Refining a minibinder against ribosomal protein uL23

The starting design is a 63-residue minibinder that lays its second and third helices against uL23, a protein of the bacterial large ribosomal subunit. All structures and binding effects described here are computed, not measured.

Target: MKNVHDILIAPVITEKSNALIGEKIYTFRVASHANKPEIADAVEKVFKVKVKSVRTVTVVRKPRRVGVHSGYKPGWKKAYVKLTDDSKTIEFFEGMN

Starting design: ELTFEEFLRLVEELLRENPDLDEEMRKQIQYIIRFAQEQGMDPETLRTLYRFVKVFIEEYKNQ

On binder helix 2, Q28, Y31 and I32 cover target F92, G95 and M96, while F35 meets target F47. On helix 3, F52, V55 and F56 lie along the target segment from L8 to I13. Each step mutates the working design, the best so far, and its mutations are carried forward only if the prediction improves.

Step 1 makes R51E and F52M. Binder R51 hydrogen-bonds to the backbone of target H5 and L8, and binder F52 rests on target L8 to P11, F28 and F47. Applied to the working design, the pair is predicted to disfavor binding. The variant has no reliable placement, perhaps because glutamate cannot donate those bonds and methionine lacks the broad ring.

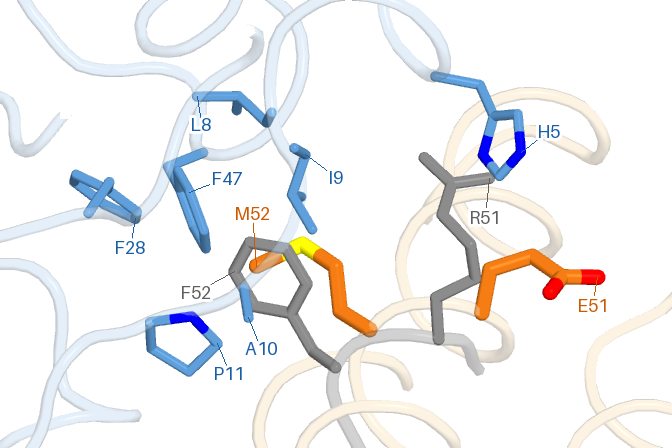
Binder R51E and F52M near target H5, L8 to P11 and F47, with old side chains gray, new ones orange and target residues blue. Each close-up shows one of several predicted models, with close polar atoms joined by dashes; the discussion ignores those that don't recur across predictions.

Step 2 makes E24R and L49F. Binder E24 only grazes target G95 and M96, as L49 does target F47. Against the working design, the variant wins by a wide margin on predicted affinity, and both mutations are kept. R24 finds no stable partner, but F49 nestles against target V46, F47 and F92. The binder shifts, and its Q28 and Y31 gain hydrogen bonds to the target backbone. The larger ring plausibly fills a hydrophobic patch, though its effect is not isolated.

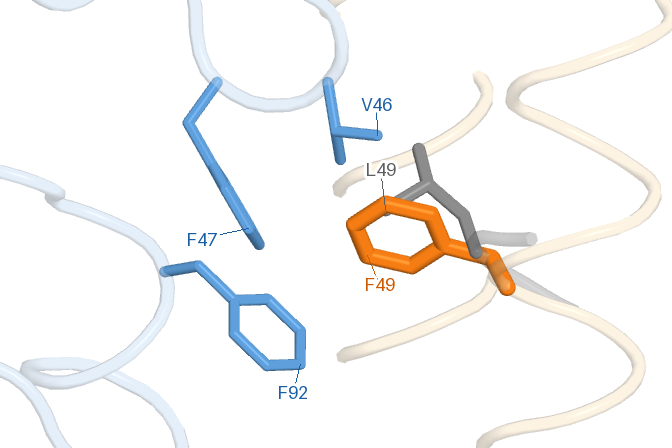
Binder L49F beside target V46, F47 and F92.

Step 3 makes Y31F and T48F. Binder Y31 bonds to the backbone of target E91 and F92 and lies against F92, G95 and M96; binder T48 brushes target H5 and L8. With these mutations, the binder is predicted to hold the target far less firmly. The pose moves, F31 touches only target E91, and F48 meets target H5, L8, V46 and F47. The missing hydroxyl, the added bulk or both may be responsible.

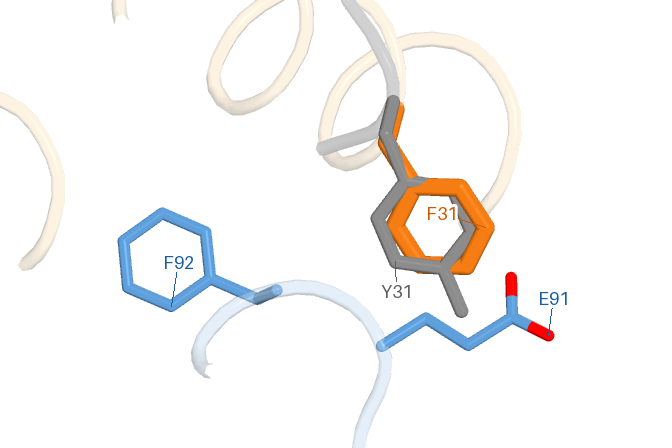
Binder Y31F near target E91 and F92, with the old binder overlaid on the new pose.

Step 4 makes Y31A and F49L, changing the backbone-bonding tyrosine and the ring on target V46, F47 and F92. The pair strongly disfavors modelled binding. A31 reaches only target F92, and L49 hardly meets target F47. Both smaller side chains probably leave hydrophobic surface uncovered.

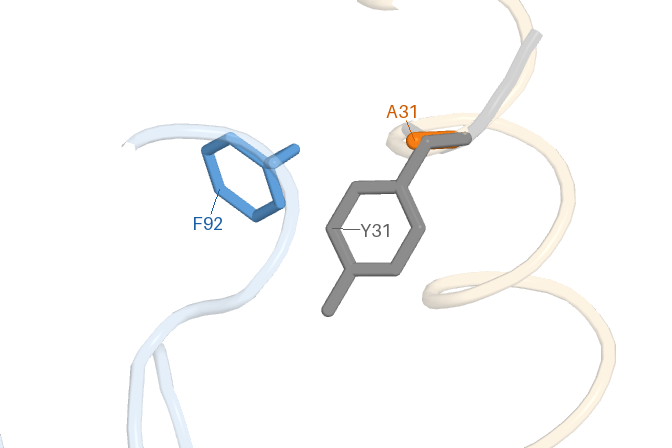
Binder Y31A near target F92, with the old binder overlaid on the new pose.

Step 5 pairs Y31S, at the same tyrosine, with E44T, at a residue skimming target N3 and H5. The variant loses heavily on predicted affinity. No dependable pose emerges. Serine keeps a hydroxyl but is presumably too short to put it where tyrosine does.

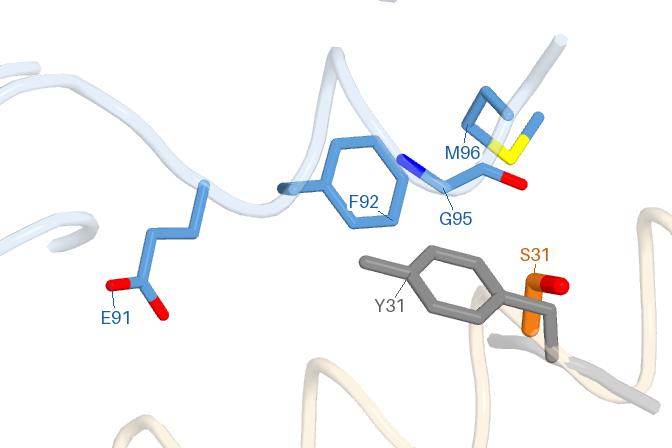
Binder Y31S overlaid on the earlier pose, near target E91, F92, G95 and M96.

Step 6 makes F35Y and T48V. Binder F35 now rests on target F92, while T48 lightly touches target H5 and L8. With this pair, the binder is expected to hold the target more firmly, and both mutations are kept. Y35 stays on target F92, and V48 settles against target H5. Valine resembles threonine in shape but is nonpolar, which may improve packing, although either mutation could supply the gain.

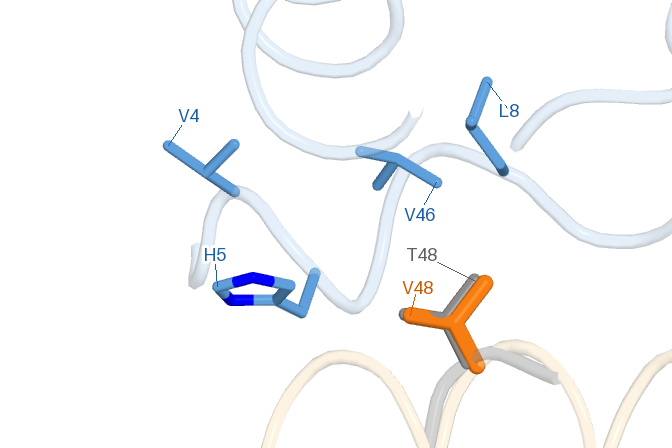
Binder T48V among target V4, H5, L8 and V46.

Step 7 makes R24Y and V48R. In the working design, R24 now bonds to the backbone of target N97, and V48 contacts target H5. The mutations are predicted to disfavor binding strongly. The binder cannot be placed with confidence. A long, charged arginine may fit poorly at 48, and the bond from 24 may also be missed.

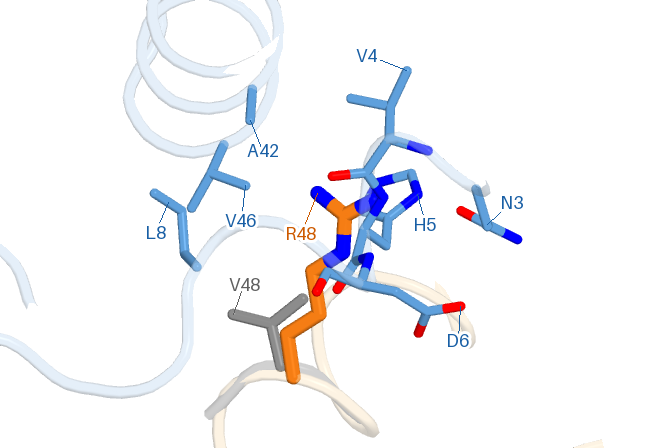
Binder V48R overlaid on the earlier pose, near target H5, D6, L8 and V46.

Step 8 makes Q28I and Y35M. Binder Q28 bonds to the backbone of target M96, and Y35 leans on target F92. The variant loses by a wide margin on computed affinity. I28 touches target G95 and M96, and M35 touches target F47 and F92, but binder positions 28 and 31 both lose their backbone bonds. New contacts apparently cannot replace that polar network.

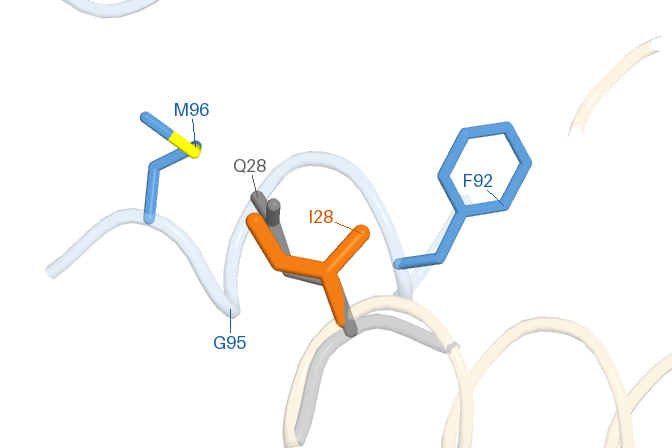
Binder Q28I near target F92, G95 and M96, with the old binder overlaid on the new pose.

Step 9 makes Y31M and F52M, replacing the tyrosine bonded to target E91 and F92 and the ring spanning target L8 to P11. The modelled binder holds the target much less firmly. M31 meets only target G95, and M52 meets target P11 and F47. Flexible chains seem poor substitutes for these flat rings.

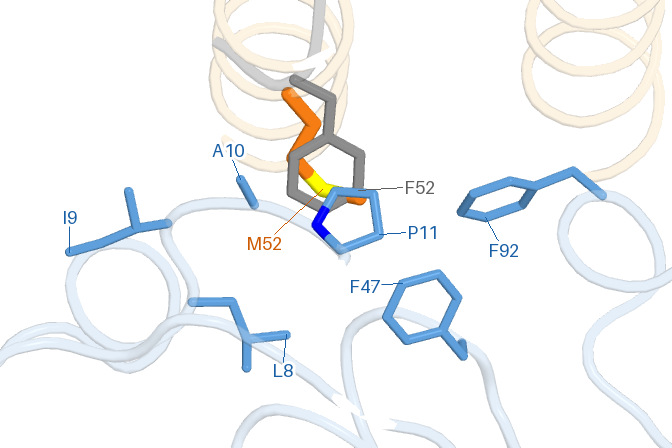
Binder F52M beside target L8 to P11, F47 and F92.

Step 10 makes K54R and F56M. Binder K54 has no lasting target contact, and F56 touches target P11 and M96. Applied to the working design, the pair strongly favors predicted binding, and both mutations are kept. M56 retains the same partners, R54 still has none, and binder V55 gains contact with target I9. Methionine may let the helix settle better, but the contacts do not explain so large a gain.

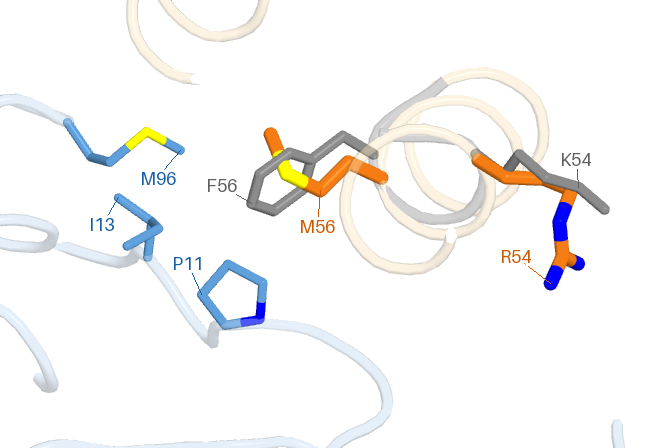
Binder F56M and K54R, with target P11, I13 and M96.

Step 11 makes Y35R and V48S, at residues resting on target F92 and H5, respectively. The variant loses heavily on predicted affinity. It has no trustworthy pose, possibly because charged and small polar side chains suit these packing sites poorly.

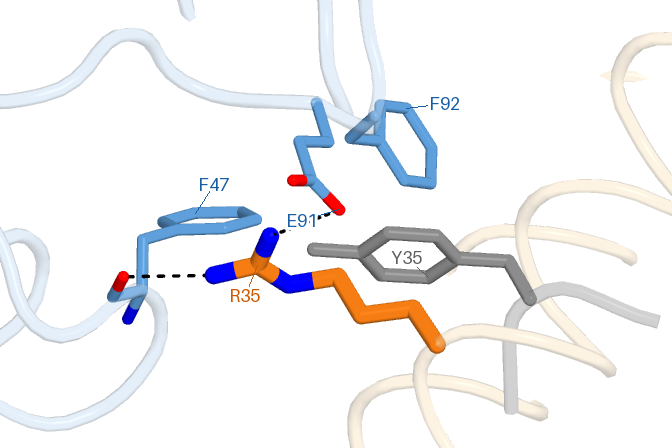
Binder Y35R near target F47, E91 and F92.

Step 12 makes R51H and M56W. Besides its backbone bonds, binder R51 now forms a salt bridge with target D6 and lies against target I9; binder M56 touches target P11 and M96. The binder is predicted to hold the target far less firmly. H51 only grazes target H5, and W56 loses target P11. Histidine likely lacks the reach and charge needed, and tryptophan may be too bulky.

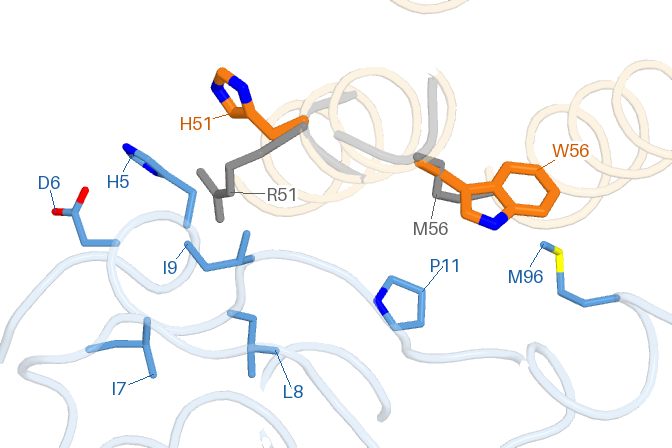
Binder R51H and M56W near target H5 to I9, P11 and M96.

Step 13 makes Q28V and F52P. Binder Q28 bonds to target M96, and F52 covers target L8 to P11 and F92. The pair strongly disfavors computed binding. No reliable pose is found. Proline probably disturbs helix 3 as well as removing the ring, and a valine side chain cannot hydrogen-bond.

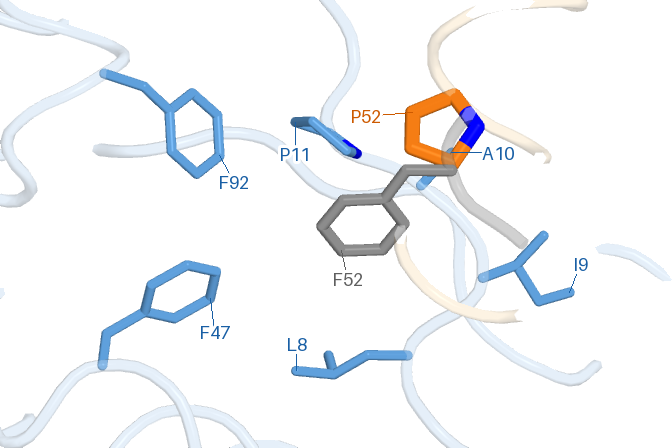
Binder F52P beside target L8 to P11, F47 and F92.

Step 14 makes T45A and F49Y. Binder T45 skims target H5 and V46, while F49 sits on target V46, F47 and F92. The variant falls far behind on predicted affinity. A45 remains marginal, and Y49 keeps only target V46, suggesting that this nonpolar patch accommodates a hydroxyl poorly.

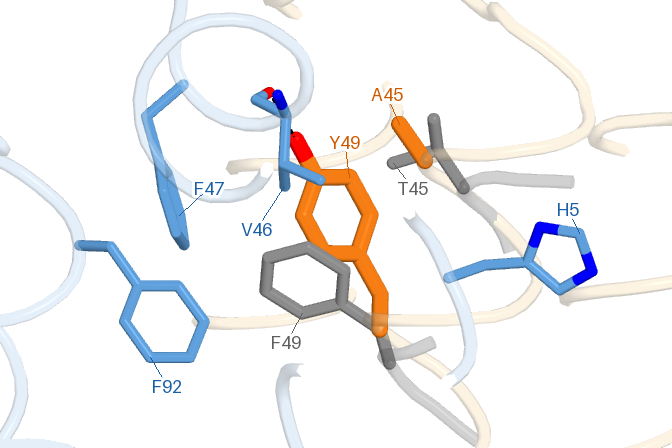
Binder F49Y and T45A near target H5, V46, F47 and F92.

Step 15 makes Y35H and F49M, changing rings that both touch target F92. With these mutations, the binder is expected to hold the target much less firmly. H35 keeps that contact, but M49 reaches only target F47, and binder E38 comes close to the like-charged target E91. Thinner packing and repulsion may both contribute.

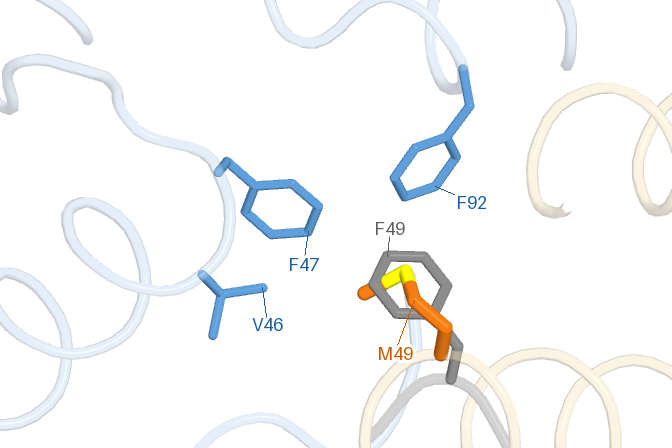
Binder F49M beside target V46, F47 and F92.

Step 16 makes Y31R and F49H, at the tyrosine bonded to target E91 and F92 and the ring on the hydrophobic patch. The pair is predicted to disfavor binding strongly. In a shifted pose, R31 forms a salt bridge with target E91 and bonds to the backbone of target E94, while H49 touches only target F47. Binder Q28 and I32 leave target M96. The new polar contacts seem not to repay the lost packing.

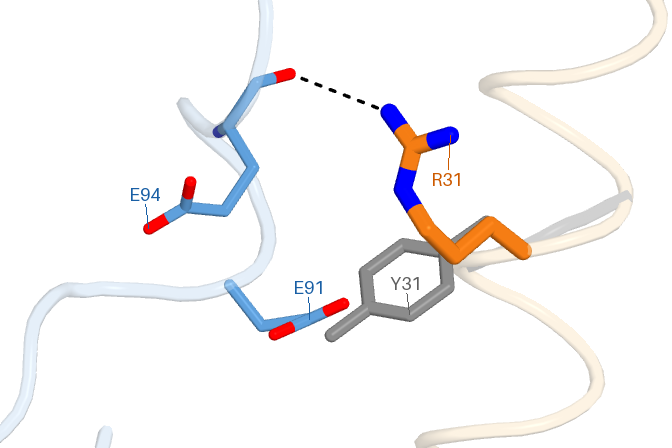
Binder Y31R near target E91 and E94, with the old binder overlaid on the new pose.

Step 17 makes Y31I and N62S. Binder Y31 has its usual bonds and packing, and N62 brushes target K73. The variant loses heavily on modelled affinity. I31 still covers target F92, G95 and M96 but forms no hydrogen bonds, S62 has no stable partner, and binder M56 loses target M96. Packing alone appears insufficient at 31.

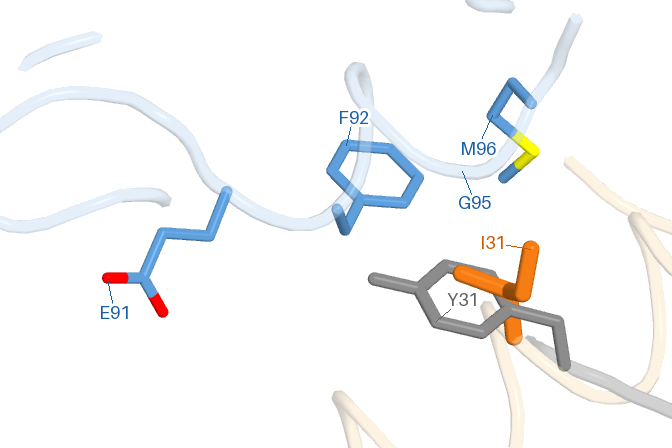
Binder Y31I near target E91, F92, G95 and M96.

The best design is that of step 10, carrying E24R, F35Y, T48V, L49F, K54R and F56M. It is predicted to bind far better than the start, with a confidently modelled interface that includes a salt bridge from binder E59 to target R29.

Final design: ELTFEEFLRLVEELLRENPDLDERMRKQIQYIIRYAQEQGMDPETLRVFYRFVRVMIEEYKNQ

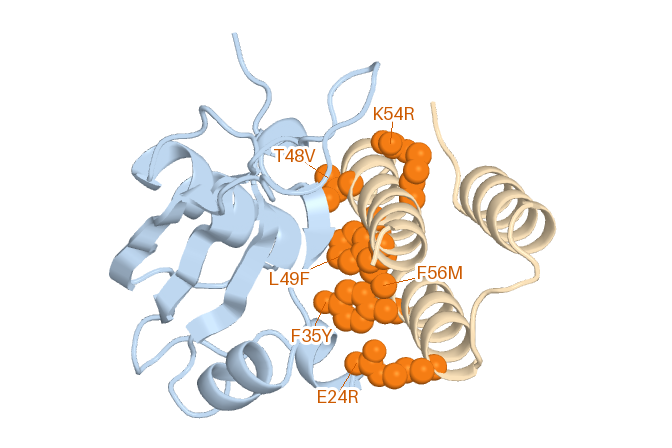
The final complex, with the target pale blue, the binder pale orange and side chains that differ from the start as orange spheres.

Because the mutations come in pairs, preferences at single positions are inferences. The predictions favor a hydrophobic center, with binder F49 on target V46, F47 and F92, and binder F52 along target L8 to P11. Around it they favor donors that reach the target backbone: glutamine at 28, tyrosine at 31 and arginine at 51, which also pairs with target D6. An aromatic ring at binder 35, a compact valine at 48 and a flexible methionine at 56 complete the fit. They disfavor variants that replace binder Y31, F49 or F52, remove the donors at 28 or 51, put charge at 35 or 48, or add bulk at 48 or 56.